Student: Which surface of the target does this nanobody cover?

Tutor: One face of a helix and a neighbouring pair of strands joined by a short loop, on a PilZ domain-containing protein from Gammaproteobacteria. The structures and binding effects we discuss are computed estimates, with no measurements behind them.

Student: Here is the target: MDERRKYFRLKNHGEINASLDNNSIEIVEISSNGAVVVKQKTDIPKEGVLKLQIHNFIMELCYEVIRAEDNNIVLHFTKEDETNKLFLVLKRLRDERKNKT

And the starting nanobody: QVQLVESGGGLVQAGGSLRLSCAASESLDSFLAMGWFRQAPGPEREFVATIPSFTTITYYRNSVKGRFTISRDNAKNTVYLQMNNMKPEDTAVYYCAAALGLRLTRLESYAYWGQGTQVTVSS

In silico complex, binder last:
Amino acid sequence: MDERRKYFRLKNHGEINASLDNNSIEIVEISSNGAVVVKQKTDIPKEGVLKLQIHNFIMELCYEVIRAEDNNIVLHFTKEDETNKLFLVLKRLRDERKNKT
Amino acid sequence: QVQLVESGGGLVQAGGSLRLSCAASESLDSFLAMGWFRQAPGPEREFVATIPSFTTITYYRNSVKGRFTISRDNAKNTVYLQMNNMKPEDTAVYYCAAALGLRLTRLESYAYWGQGTQVTVSS
């Protein structure tokens, strides 16, 4: 698989929902390798499993926190088989956005 | 060429059980989900159940929830529909389908379809 085609970023237009242990997490931006999420009052665990939902498609992603910023937290997705699958999902979402109307 | 082959249909008495199988010609991870739809005489195919390819979380039509269970065996490239406590309104041709779209209860998200298998529930 061409590694150059695995990396692009999508802004969240409201279709991308995420949670940790059933607690909603706001995604700002996502790629196959990671995500930028809004900092919450409750700390996000440094490692964990993020549940991602786009419409009624759901997948789970092992992540680690790689840094905290003023308003955001940056996550890295740590398992290659999951990031390969996430690339397919994000490419499909991008294609659906292009074909809208 | 993706091929989906259903099996396990037949006649069952009300309250009985059947298990449908769907063998895919390639890895189930090539799709975003595997699903089951059904068609009774008349209206279009209706959603029954779906299982996204990258999780164990499943979705069901409300009228079958608690009675039907979708599952998958990745080693065999096979998806199953276990149908318990069957009712006459479950009578239909059941179709296995593979999704390339993200709206998993919508027919339009499913690109590949099996030939269908008849399920008949007698009173």

How do they meet?

Tutor: Numbering sequentially along each chain, the binder's CDR2 lies against target N56, F57, I58 and K85. Its CDR3 runs from the target's loop to helix residues R92, L93 and E96, while L32 in CDR1 touches target F57 and R92.

Student: What is your best estimate: does the binder substitution Y59L strengthen, weaken or preserve binding?

Tutor: Preserves it, by this estimate. In CDR2, Y59 touches target N56 and I58 and hydrogen-bonds to the N56 backbone. Leucine just rests against N56, so that bond seems dispensable. The start remains the running best.

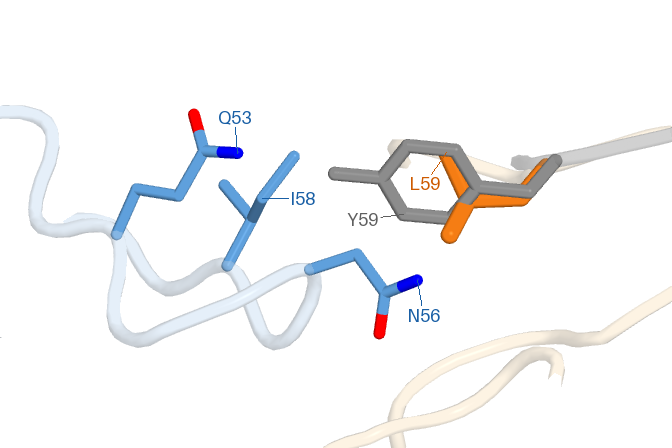
Y59L near target Q53, N56 and I58, with the old side chain gray, the new orange and target residues blue. Dashes in these pictures mark polar contacts in a single prediction; the text counts only contacts that most of the models share.

Student: For P52K/L102V, which way does binding move?

Tutor: Sharply downward, in the prediction. Binder P52 rests on target F57, while L102 in CDR3 nestles among F57, R92, L93 and E96, its backbone bonding to E96. The mutant cannot be placed reliably, and either substitution could be responsible.

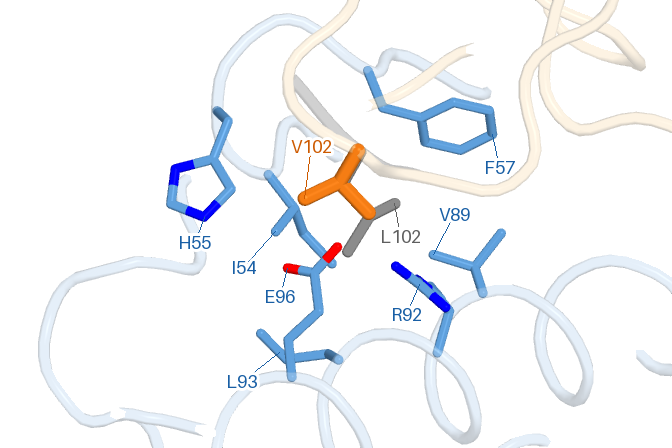
L102V laid onto the earlier pose, near target F57, R92, L93 and E96.

Student: Suppose R103D/L104P were introduced. What would happen?

Tutor: Predicted binding would weaken greatly. In CDR3, R103 touches target H55, and L104 touches N56 and F57, with a backbone hydrogen bond to N56. No dependable arrangement emerges afterwards. Proline may distort that backbone, but the charge reversal could also matter.

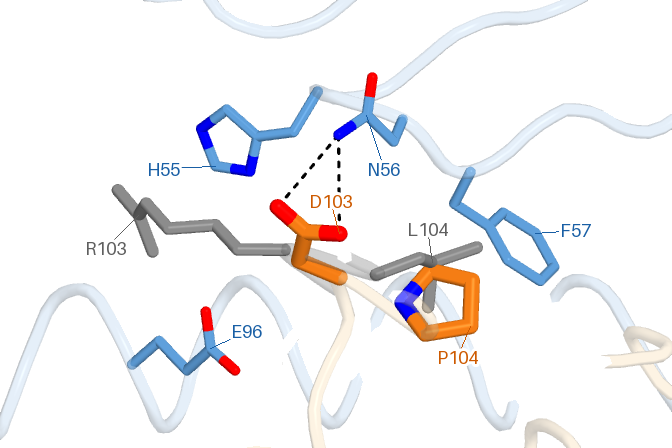
R103D/L104P near target H55, N56, F57 and E96.

Student: Does F54Y strengthen, weaken or preserve binding?

Tutor: Strengthens, by this estimate. Either ring at this CDR2 position lies against target F57 and K85, so the contacts don't explain the gain. Perhaps the hydroxyl suits the polar surroundings of the lysine. F54Y joins the running best.

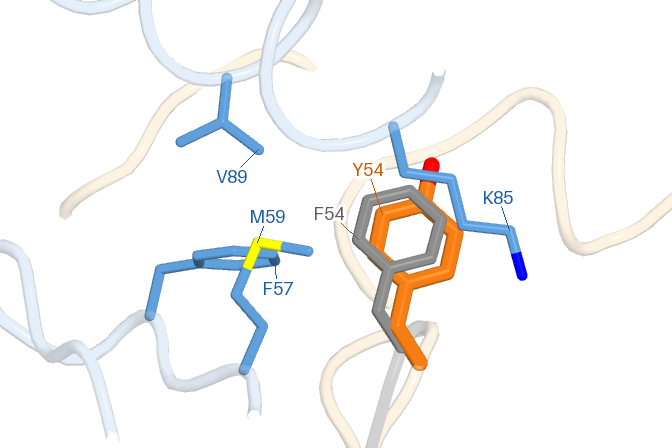
F54Y near target F57, M59, K85 and V89.

Student: In which direction does L102R take binding?

Tutor: Far downward, as modelled. Leucine occupies a largely greasy site by target F57 and L93, and the arginine mutant finds no convincing fit. Burying a charge there is probably costly, even with target E96 nearby.

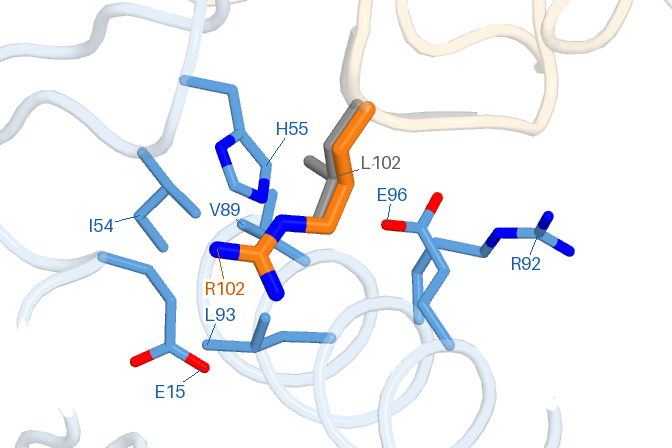
L102R laid onto the earlier pose, near target V89, R92, L93 and E96.

Student: What would G101Q/L102Y do?

Tutor: Binding is expected to be much weaker. Binder G101 only grazes target R92 and E96, beside the closely held L102, and the mutant's placement is uncertain. Glutamine may restrict the loop, or tyrosine may sit poorly in leucine's site.

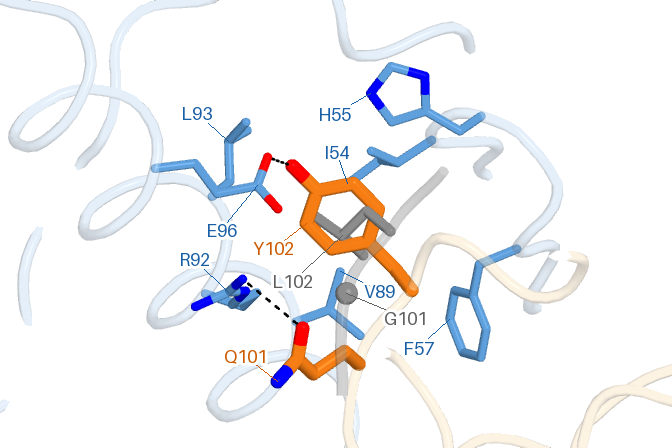
G101Q/L102Y near target F57, V89, R92, L93 and E96.

Student: Your estimate for S53K/Y54T?

Tutor: It weakens predicted binding severely. Binder S53 skims target F57 and I58, while Y54 leans on F57 and K85. The new contacts are unresolved. Losing the ring is a plausible cause, though inseparable from adding lysine.

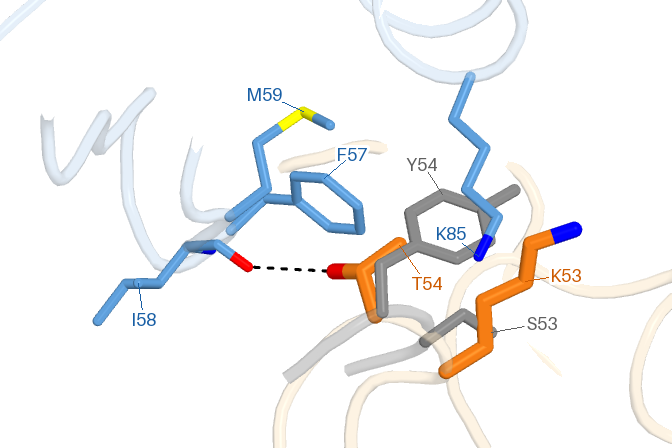
S53K/Y54T near target F57, I58, M59 and K85.

Student: Which way does binding go with L104V?

Tutor: Downward, by the prediction. Valine keeps leucine's contacts with target N56 and F57, including the backbone bond, and binder T105 gains a hydrogen bond to N56. However, binder L32 loses target R92, and Y59 loses I58. The shorter, branched side chain may shift how the nanobody sits.

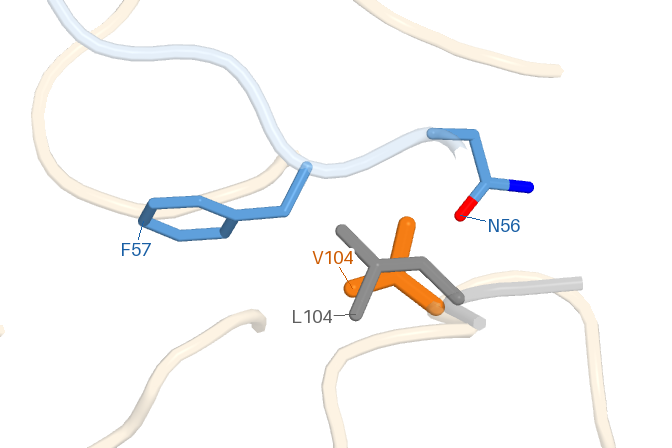
L104V near target N56 and F57.

Student: Suppose it were L104V/T105E?

Tutor: Modelled binding would fall far below the running best. Binder T105 only brushes target N56, next to L104's hold on that loop, and the mutant has no trustworthy placement. Since valine alone costs less, glutamate appears to add harm.

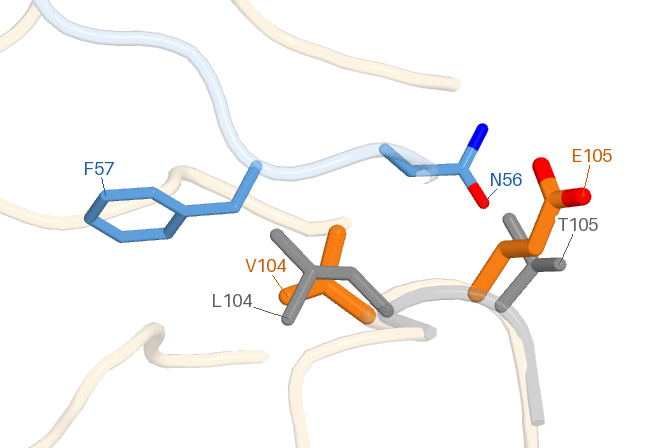
L104V/T105E near target N56 and F57.

Student: Would you expect Y59G to strengthen, weaken or preserve binding?

Tutor: Preserve it, by this estimate. Glycine gives up tyrosine's contacts with target N56 and I58 and makes no lasting ones, suggesting this side chain contributes little. The running best keeps Y59.

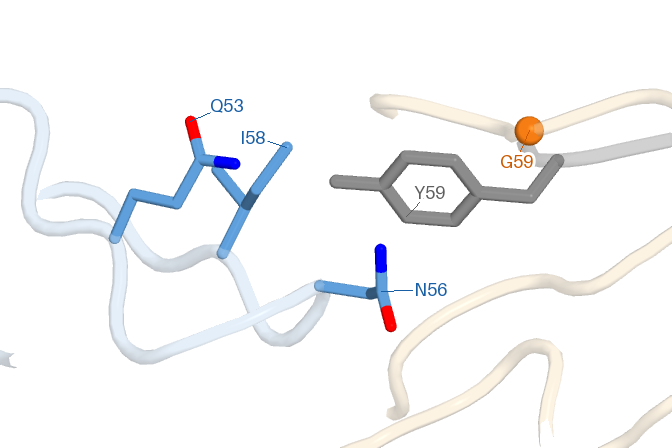
Y59G near target Q53, N56 and I58.

Student: And the direction for L102I?

Tutor: Steeply downward, as computed. Leucine's fit between target F57 and the helix gives way to no reliable complex. Isoleucine is equally large and greasy but branches nearer the backbone, so shape seems to matter here.

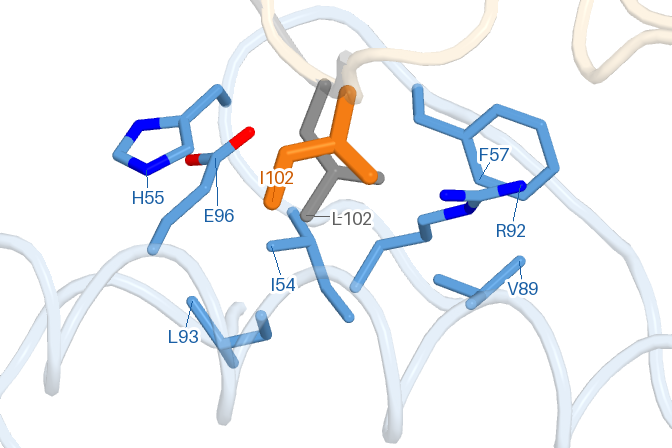
L102I near target F57, V89, R92, L93 and E96.

Student: What would happen with Y59M?

Tutor: Probably little change in predicted binding. Methionine touches target N56 but lacks tyrosine's hydrogen bond and I58 contact. Binder R103 also comes near the similarly charged target K100, with no evident net cost. The running best stands.

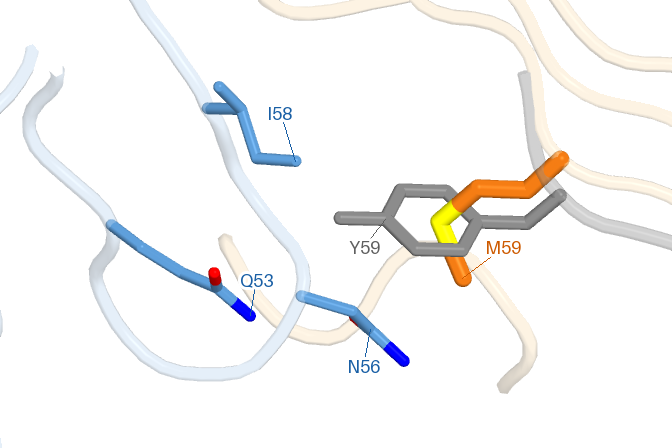
Y59M near target Q53, N56 and I58.

Student: What is your estimate for P52N?

Tutor: It strengthens predicted binding. Proline's contact with target F57 is exchanged for a hydrogen bond to the I58 backbone. Satisfying a polar group on that strand may outweigh two lost contacts, binder L32 with target R92 and Y59 with I58. The running best becomes P52N/F54Y.

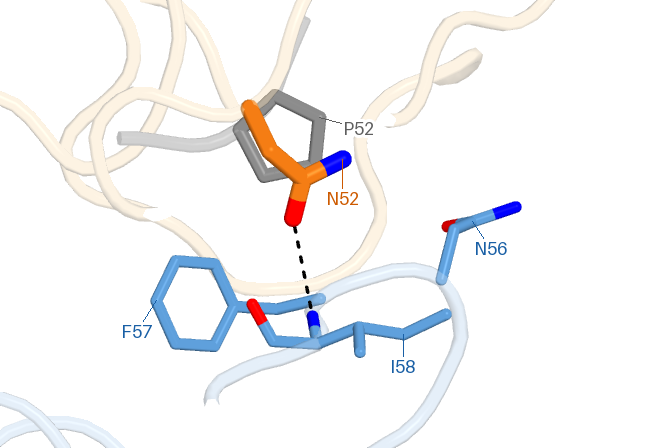
P52N near target N56, F57 and I58.

Student: Which way does N52F move binding?

Tutor: Far downward, in the prediction. Phenylalanine touches target N56, F57 and I58 but loses the hydrogen bond. Although binder Y54 gains target V89, T55 loses I58 and Y59 loses N56. The bulky ring may push CDR2 out of position.

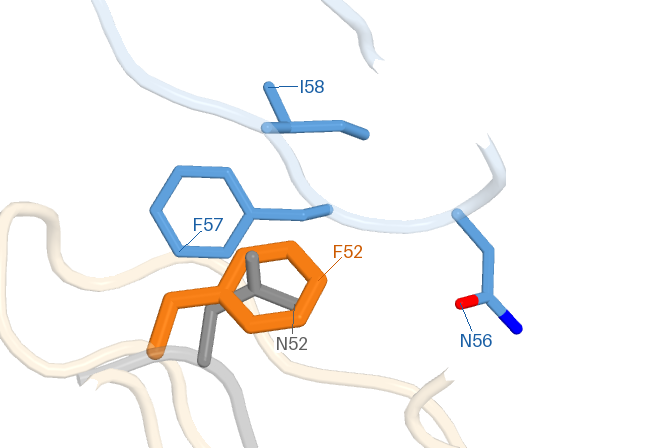
N52F near target N56, F57 and I58.

Student: Suppose I57V/L102F were introduced?

Tutor: Binding would likely improve, as modelled. In CDR2, valine touches target I58 just as isoleucine does. F102 keeps target F57, R92 and L93, adds I54, H55 and V89, and trades the E96 contact and bond for a backbone-to-backbone hydrogen bond with N56. Binder L100 gains packing against target R92, while R103 loses a salt bridge to E96. The ring plausibly fills the site more fully, though neither substitution is tested alone. Both enter the running best.

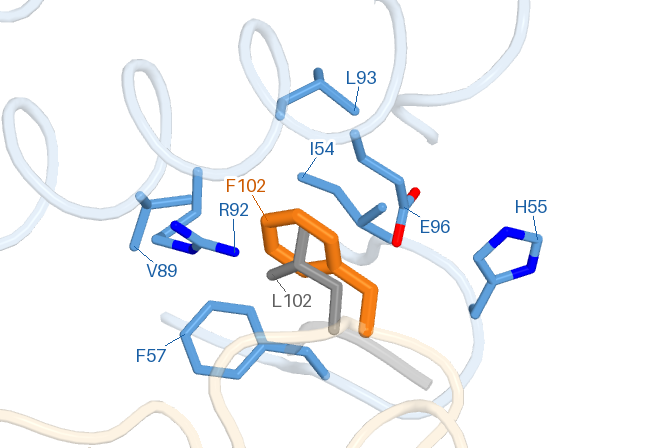
L102F near target I54, H55, F57, V89, R92 and L93.

Student: Does V57L/G101D strengthen, weaken or preserve binding?

Tutor: Weakens, by this estimate. Leucine retains valine's contact with target I58, but aspartate puts a negative charge beside target E96, which glycine merely grazes. Repulsion is a reasonable explanation, although leucine may contribute. Neither is kept.

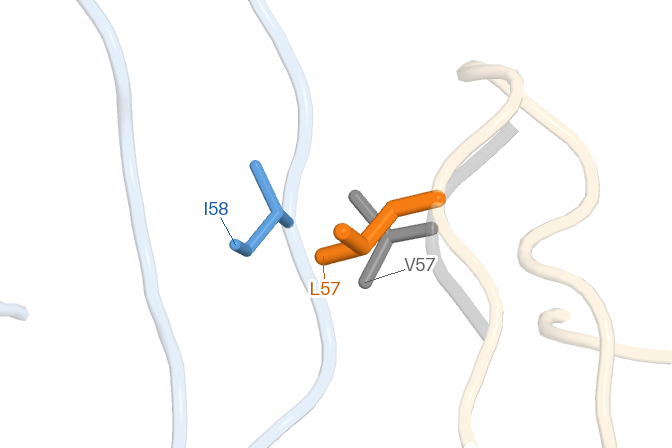
V57L near target I58.

Student: Which design comes out best overall?

Tutor: P52N/F54Y/I57V/L102F, with a confidently modelled interface and predicted binding far better than the start: QVQLVESGGGLVQAGGSLRLSCAASESLDSFLAMGWFRQAPGPEREFVATINSYTTVTYYRNSVKGRFTISRDNAKNTVYLQMNNMKPEDTAVYYCAAALGFRLTRLESYAYWGQGTQVTVSS

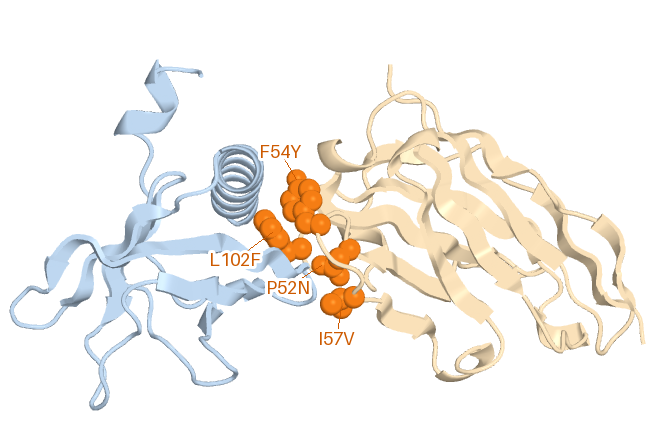
The whole final complex, target pale blue and binder pale orange, with side chains that differ from the start as orange spheres.

Student: So what does this target want from a binder?

Tutor: The predictions favor nonpolar packing around target F57, flanked by hydrogen bonds to N56 and the I58 backbone. At binder position 102 they favor leucine or, alongside V57, phenylalanine. They also prefer a small hydrogen-bonding asparagine at 52, tyrosine at 54 against target F57, M59 and K85, and leucine at 104 against N56 and F57. Binder T55 and V57 cover target I58, while position 59 tolerates quite different residues.

They disfavor arginine or isoleucine at binder position 102, a bulky ring at 52 and valine at 104, especially with glutamate at 105. Paired substitutions suggest, less firmly, keeping G101, avoiding negative charge beside target E96, and avoiding valine or tyrosine at 102 and proline at 104.